Nanobody variants against a Cohaesibacter antitoxin domain

The starting design was a 119-residue nanobody (VHH) that sat with its CDR2 loop against a mostly helical patch of the target, an antitoxin Xre/MbcA/ParS-like toxin-binding domain-containing protein from Cohaesibacter. All structures and binding effects here were computed, and only experiments could confirm them.

Target sequence: MQRDYPTMSTHFDSNNQIISARAFAKRLGITQTELALLTGVDRQSFYRQSGLRKLNEAVRPLMSILNLASEMTGSDQRAALWFKHQPIPGWAGKTAFDLVLERKSDRVLDYLKSVQSGVYS

Starting nanobody: QVQLVESGGGMVQPGGSLRLSCAASGFTFSSSHMSWVRRAPGKGPEWVSYISKLLNFKLYADSVKGRFTISRDNAKNTLYLQMNSLKPEDTALYYCARVKDLTDDPEYWGQGTQVTVSS

The two are predicted to dock like this:
């Protein structure tokens, strides 16, 4: 019997609200602890409405990264794999996941925008 | 008109190497995700590898992971598949394919190039 997951956008659209931190983390292939670290929102608060509101605000840069990466890699699933596992050139083997943990999501966005513009294709 | 022309196939002994090429025309190659697909005798198509239009993101079937490398040269409108450590099970007609934006499904196929691995 197939398991039904909570309904989520087919794209990582920054306008969609996260209803379940567990389901969102699973879609990214990360743990809820990792999601808490990436966003700076306490994991225990994911079970409260106030924590979900904080999570939805804090994920905006992450959602922007994932939406761009989804277009560039071909799907949300591929964007999640890229995010966690593919090194970004010029960052000593660090992935987008690593850079967001270091609060450098703006650097990841700068990289994605430069690739999208075709500056050095 | 979209055209994909595969080349570089041939007969090789187990453990050998081949490099396949796919010349693309009739569309903006640099804006397309691409895949390699193969068809062994008497079997349906089997996905082999994928490369995204941007970010150099690549995927491989488990059966070829570590042995095959997909790459692209957008200046030459060409897709490549470097195949190392070839096995008899890799014997197939190999096709390159253009993949639909925002989907996993190949939308166009070339005529293929034959790879035969036998002692």
């Amino acid at each position: 019997m197939q398991r039904d997951y909570p309904t989520m956008s087919t794209h990582f659209d920054s306008n969609n609200q996260i209803i379940s931190a567990r389901a969102f983390a699973k879609r990214l292939g990360i743990t809820q602890t990792e999601l808490a670290l990436l966003t700076g929102v306490d994991r225990q608060s994911f079970y409260r409405q106030s924590g979900l509101r904080k999570l939805n605000e804090a994920v905006r840069p992450l959602m922007s990264i994932l939406n761009l990466a989804s277009e560039m890699t071909g799907s949300d699933q591929r964007a999640a794999l890229w995010f966690k596992h593919q090194p970004i050139p010029g960052w000593a083997g660090k992935t987008a996941f690593d850079l967001v943990l270091e609060r450098k999501s703006d650097r990841v966005l700068d990289y994605l925008k430069s690739v999208q513009s075709g500056v050095y294709s | 008109q979209v055209q994909l022309v595969e080349s570089g196939g041939g007969m090789v002994q187990p453990g050998g190497s081949l490099r396949l090429s796919c010349a693309a025309s009739g569309f903006t190659f640099s804006s397309s995700h691409m895949s390699w697909v193969r068809r062994a005798p008497g079997k349906g198509p089997e996905w082999v590898s994928y490369i995204s239009k941007l970010l150099n993101f690549k995927l491989y079937a488990d059966s070829v992971k570590g042995r095959f490398t997909i790459s692209r040269d957008n200046a030459k409108n060409t897709l490549y598949l470097q195949m190392n450590s070839l096995k008899p099970e890799d014997t197939a007609l190999y096709y390159c394919a253009r993949v639909k934006d925002l989907t996993d499904d190949p939308e166009y196929w070339g005529q293929g190039t034959q790879v035969t691995v036998s002692s």

Numbering runs sequentially along each chain, with no antibody scheme. In CDR2, L55 lay among target A69, M72, W82, Y111, L112 and V115, with its backbone hydrogen-bonded to target Q86. Binder F57 rested against target T73, R78, L81 and W82, while binder L54 touched target M72 and V115 and made a main-chain hydrogen bond with the former. Binder Y50 hydrogen-bonded to the target's T73 backbone and, like binder L59, leaned on target R78. Binder S52 and K53 met target T73 and E71, respectively. From CDR1, H33 covered target T73 and G74. From CDR3, L102 reached target H11 and D104 formed a salt bridge with target R78. Each mutant was compared with the baseline, meaning the best design up to that point.

The first mutant, L55→I/F57→I, was predicted to stick to the target far less tightly. The contacts of both residues around target W82 gave way to a complex that could not be placed reliably. Isoleucine is still hydrophobic, but it branches next to the backbone and has no flat ring, so shape may have mattered as much as greasiness. The two effects could not be separated, and the starting design remained the baseline.

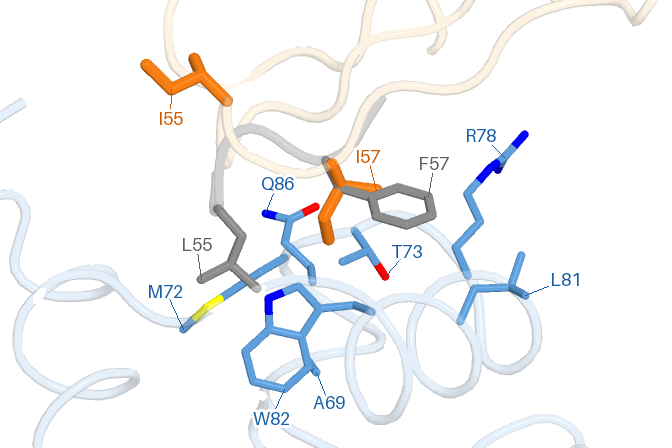
L55→I/F57→I laid onto the earlier pose, with old side chains in gray, new ones in orange and target residues, including M72, L81 and W82, in blue. The close-ups each come from a single predicted structure, whose polar contacts are dashed; the text goes by what most predictions agree on, which may be fewer bonds.

The model suggested that L102→S left affinity higher than before. This CDR3 leucine had rested on target H11, whereas serine only grazed target G74. Losing a contact does not explain a gain, although a small polar residue may have been easier to accommodate here. The substitution was carried forward.

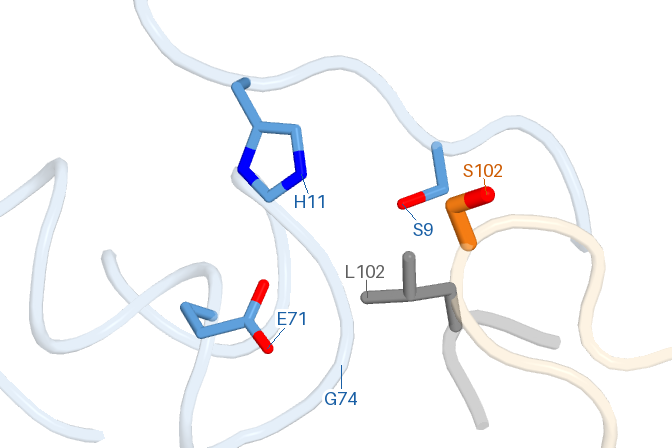
L102→S near target S9, H11, E71 and G74.

The Y50→F mutant was predicted to bind less strongly. In the new baseline, tyrosine hydrogen-bonded to both the target's T73 backbone and its R78. Phenylalanine lacks the hydroxyl and kept only the packing against that arginine. Binder L59 also lost touch with target R78, and binder K53 moved from target E71 to M72. The missing hydrogen bonds were the likeliest cause, and tyrosine stayed.

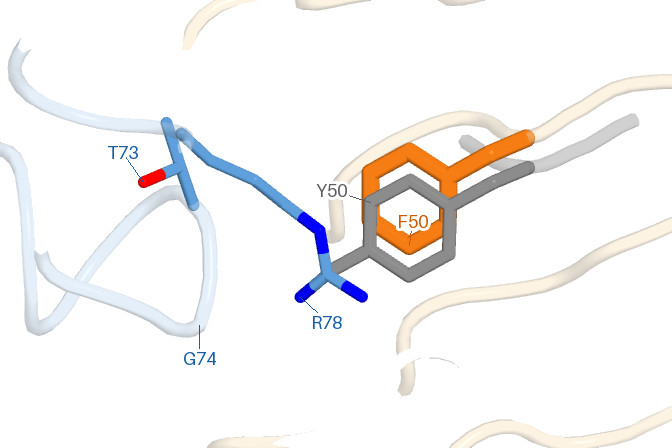
Y50→F beside target T73, G74 and R78.

Put simply, S52→W made the modelled binder stick much less tightly. Serine had fitted against target T73, but with tryptophan no dependable binding arrangement emerged. The binder presumably approached the target too closely here to leave room for a bulky double ring, and the mutant was dropped.

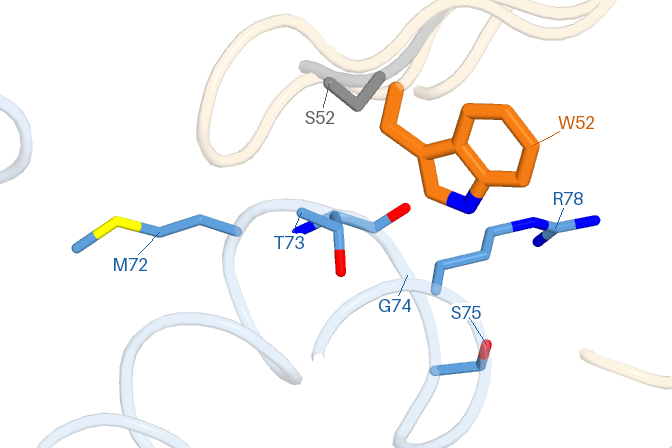
S52→W laid onto the earlier pose, with target M72, T73, G74 and R78.

The calculations suggested that F57→Y left affinity far lower than before. Tyrosine still lay against target T73, R78 and L81, but the contact with target W82 disappeared and the nanobody shifted. A hydroxyl is costly to bury without a partner, so it may have pushed the ring out of its largely nonpolar seat. The baseline kept phenylalanine.

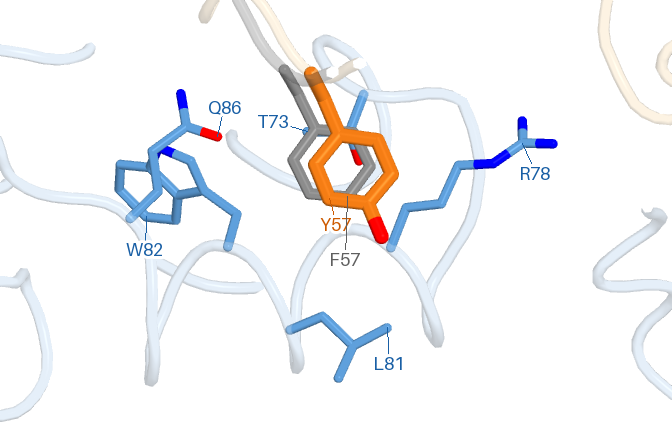
F57→Y among target T73, R78, L81 and W82.

The Y50→R/D105→K mutant was expected to bind about as strongly as the baseline. In a shifted pose, the new arginine preserved the hydrogen bond to the target's T73 backbone. It also lay against target R78, but lost tyrosine's hydrogen bond there and brought like charges close together. In CDR3, D105 had made no lasting contact, and lysine only brushed target D4. Keeping the backbone bond may have sufficed, or gains and losses may have cancelled. Neither substitution was kept.

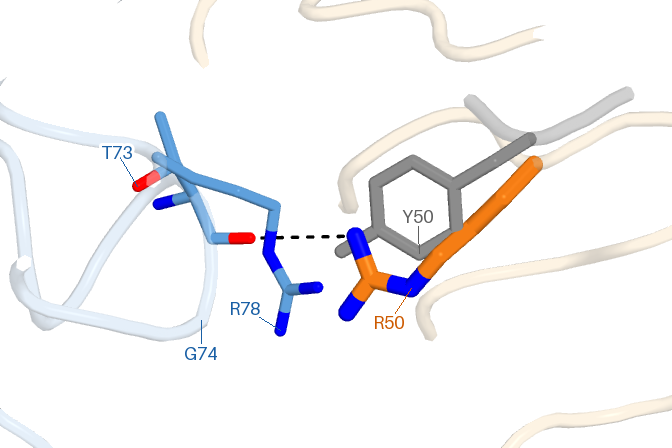
Y50→R beside target T73, G74 and R78.

Y50→E/L54→Y was predicted to loosen the binder's grip greatly, and it gave no trustworthy pose. Glutamate might seem a natural partner for target R78, but a carboxylate cannot donate a hydrogen bond to the target's T73 backbone as tyrosine can. The larger ring at binder position 54 could also have crowded target M72 and V115, where leucine had fitted. Either might have been responsible, and the baseline stood.

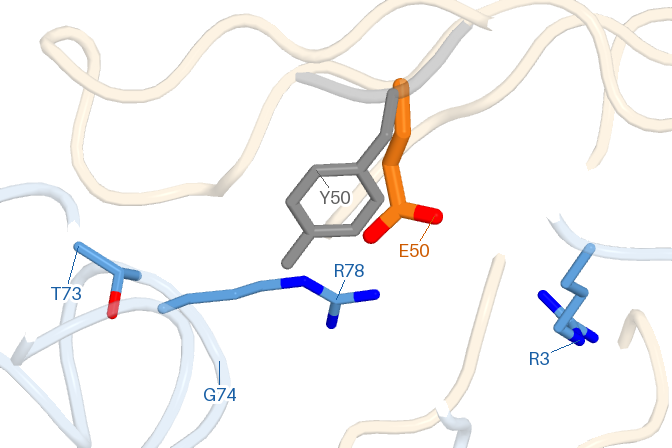
Y50→E laid onto the earlier pose, near target T73, G74 and R78.

According to the model, L55→Y left affinity much lower. Leucine had nestled among the target's hydrophobic side chains, including M72, W82, L112 and V115, and the tyrosine mutant could not be positioned with confidence. A longer, rigid side chain with a polar tip likely suited that pocket poorly. Leucine was retained.

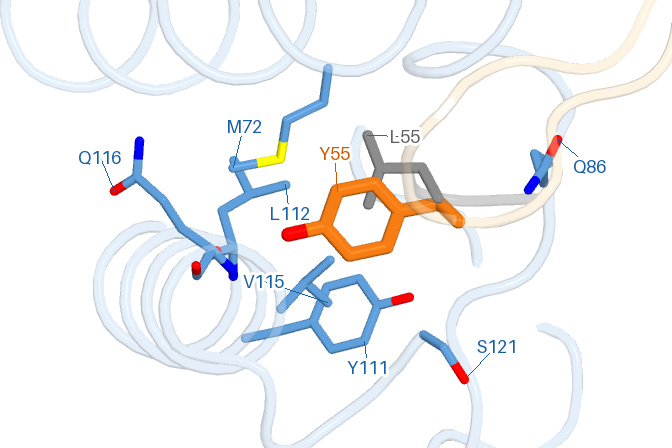
L55→Y laid onto the earlier pose, among target M72, Y111, L112 and V115.

The N56→D mutant was expected to bind more strongly. This CDR2 asparagine had only skimmed target Q86 and S121. With aspartate, the nanobody shifted and the residue's backbone hydrogen-bonded to target Q86. Since the bond came from the main chain, the carboxylate may have helped indirectly, by favoring a suitable loop shape. This mutant became the baseline, now carrying S102 and D56.

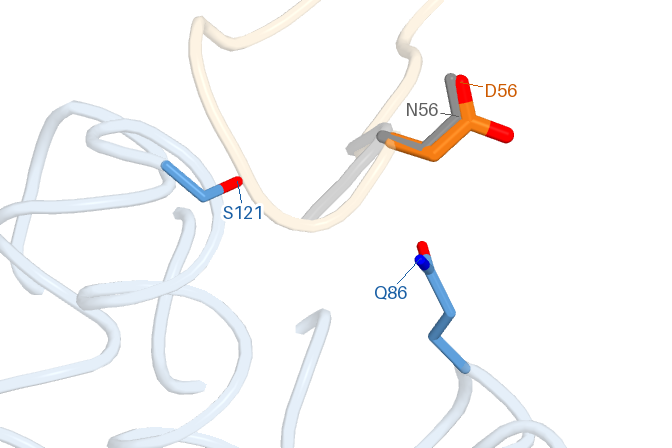
N56→D next to target Q86 and S121.

In short, H33→Y made the binder stick less tightly in the prediction. Tyrosine kept this CDR1 position against target T73 and G74 and added a hydrogen bond to the target's E71 backbone. The contacts did not explain the loss, a reminder that an extra hydrogen bond need not be a net gain. Histidine stayed.

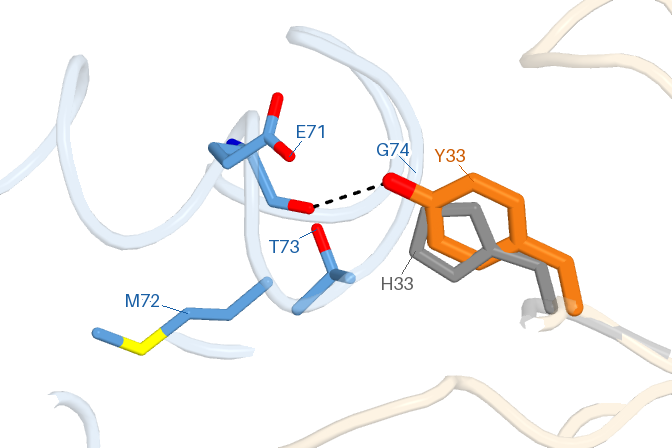
H33→Y alongside target E71, M72, T73 and G74.

The model suggested that S102→G left affinity about where it was. By now the serine had no steady contact, whereas glycine made a main-chain hydrogen bond with target G74, and the backbone of binder T103 bonded to target R78. Glycine's flexibility may have allowed the closer approach while making the loop costlier to order. The baseline was unchanged.

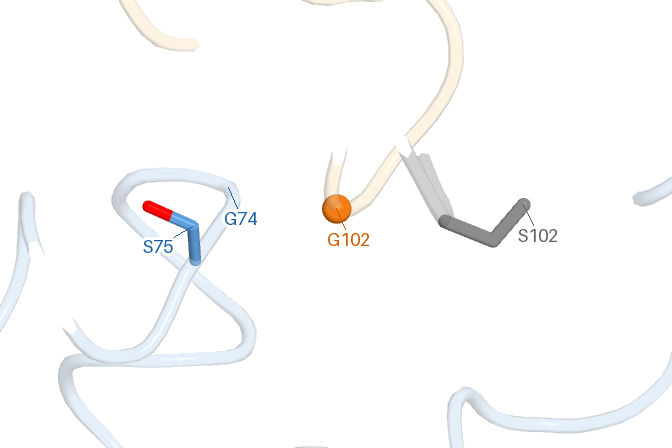
S102→G near target G74 and S75, with the old binder laid onto the new pose.

The F57→Y/D101→E mutant was predicted to bind far less strongly. Binder F57 had been seated against target L81 and W82, while binder D101 hardly reached target G74, and the mutant had no reliable pose. Tyrosine at 57 had already caused a large predicted loss alone, making it the main suspect, though the longer acid in CDR3 was never tested separately. Both were set aside.

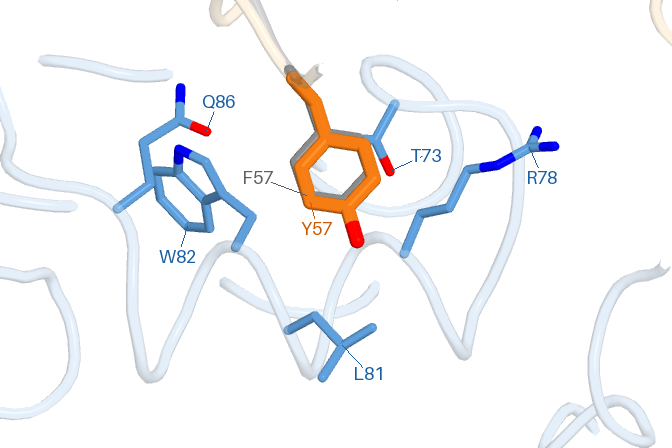
F57→Y with target T73, R78, L81, W82 and Q86.

D56→G made the computed binder hold on much less tightly. The backbone hydrogen bond to target Q86 dwindled to a faint touch. Glycine has the main-chain atoms to make that bond, so the result supported the idea that aspartate helped hold the loop in shape. Aspartate remained in the baseline.

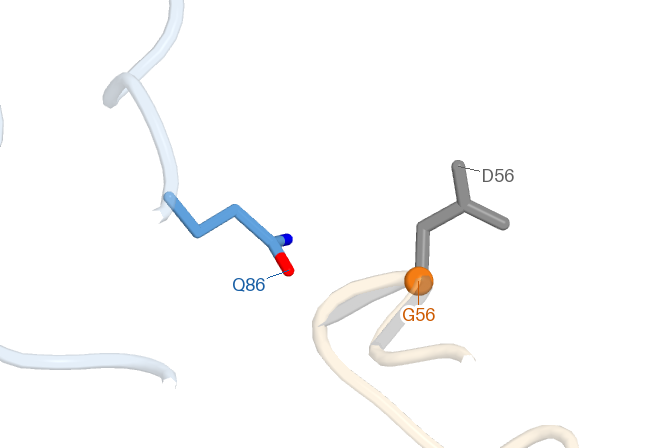
D56→G beside target Q86.

The calculations put the affinity of S35→D/S52→R far below the baseline's. Binder S35 had made no regular target contact, binder S52 had sat against target T73, and the mutant yielded no credible complex. Arginine may have been too large at 52, as tryptophan seemed to be, but a new charge at 35 could also have disturbed the nanobody itself. Neither was adopted.

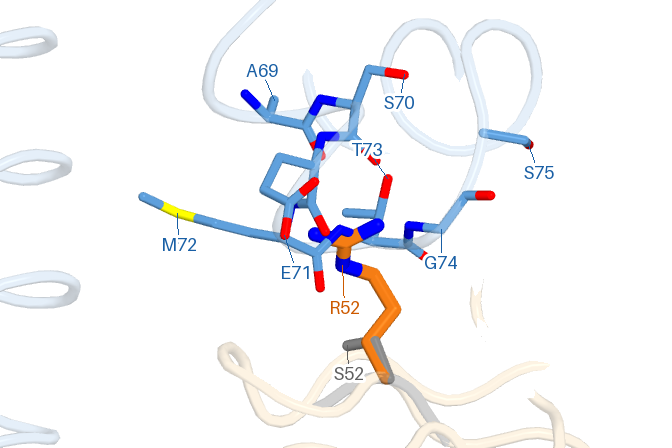
S52→R laid onto the earlier pose, along target A69 through S75.

The D56→E/F57→Q mutant was expected to bind much less strongly. Its placement was too uncertain to tell what became of the bond to target Q86 or the packing around target W82. Glutamate kept the charge but lengthened the side chain, while glutamine replaced an aromatic ring with a polar amide. Both positions had been sensitive on their own, so neither could take sole blame, and the baseline held.

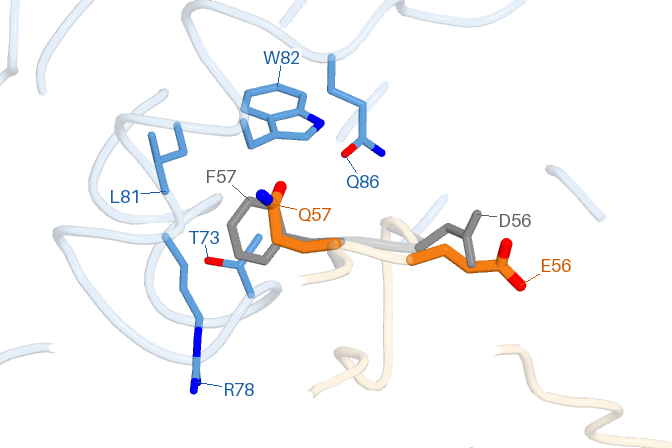
D56→E/F57→Q near target R78, L81, W82 and Q86.

Put simply, S52→A/S102→G was predicted to make the binder stick more tightly. Alanine lay against target T73 just as serine had, and glycine again turned a position without steady contact into a main-chain partner for target G74. Since S102→G alone had made little difference, the gain pointed to alanine or to the combination. Removing a hydroxyl from a snug site may have lowered the cost of shedding water. Both substitutions were kept.

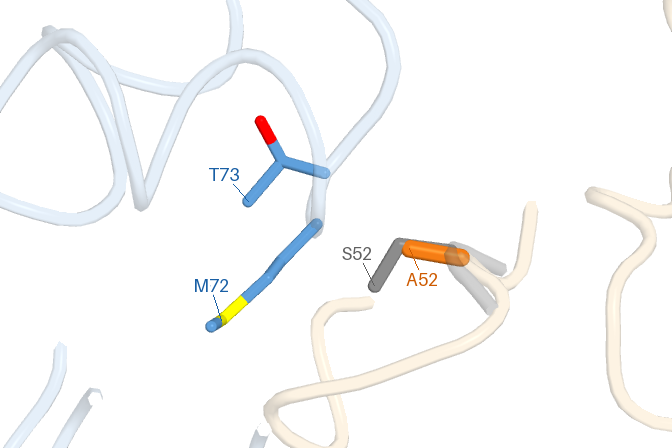
S52→A against target M72 and T73.

That mutant was the best design overall. It differed from the start by S52→A/N56→D/L102→G and was predicted to bind far better, with a confidently modelled interface.

Final nanobody: QVQLVESGGGMVQPGGSLRLSCAASGFTFSSSHMSWVRRAPGKGPEWVSYIAKLLDFKLYADSVKGRFTISRDNAKNTLYLQMNSLKPEDTALYYCARVKDGTDDPEYWGQGTQVTVSS

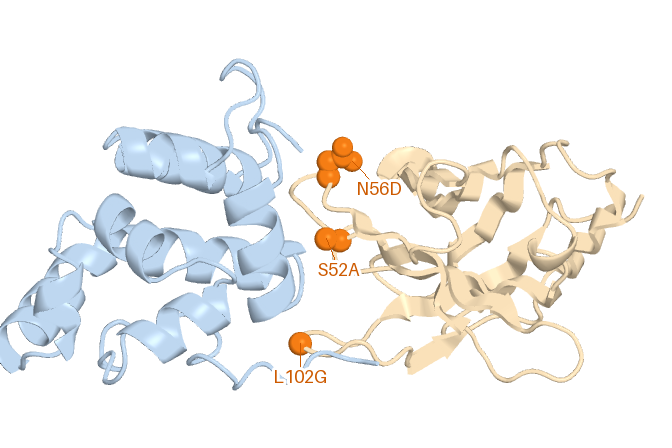
The whole final complex, with the target in pale blue, the binder in pale orange and the side chains that differ from the start as orange spheres.

For this target, the predictions favored an interface carried by CDR2, with leucine at 55 in the hydrophobic pocket around target M72, W82 and L112, and phenylalanine at 57 against target L81 and W82. They favored a small residue at binder position 52, with alanine in the best design, and aspartate at 56, where the backbone met target Q86. Binder position 50 appeared to need a hydrogen-bond donor for the target's T73 backbone. Binder H33, L54 and the salt bridge from binder D104 to target R78 remained in the final interface, and serine or glycine suited binder position 102 better than leucine.

On the binder side, the predictions argued against bulk at 52, tyrosine at 33, 55 or 57, phenylalanine at 50 and glycine at 56. Overall, they favored closely fitting nonpolar side chains at the center of the site, surrounded by residues that let the two chains meet through backbone hydrogen bonds.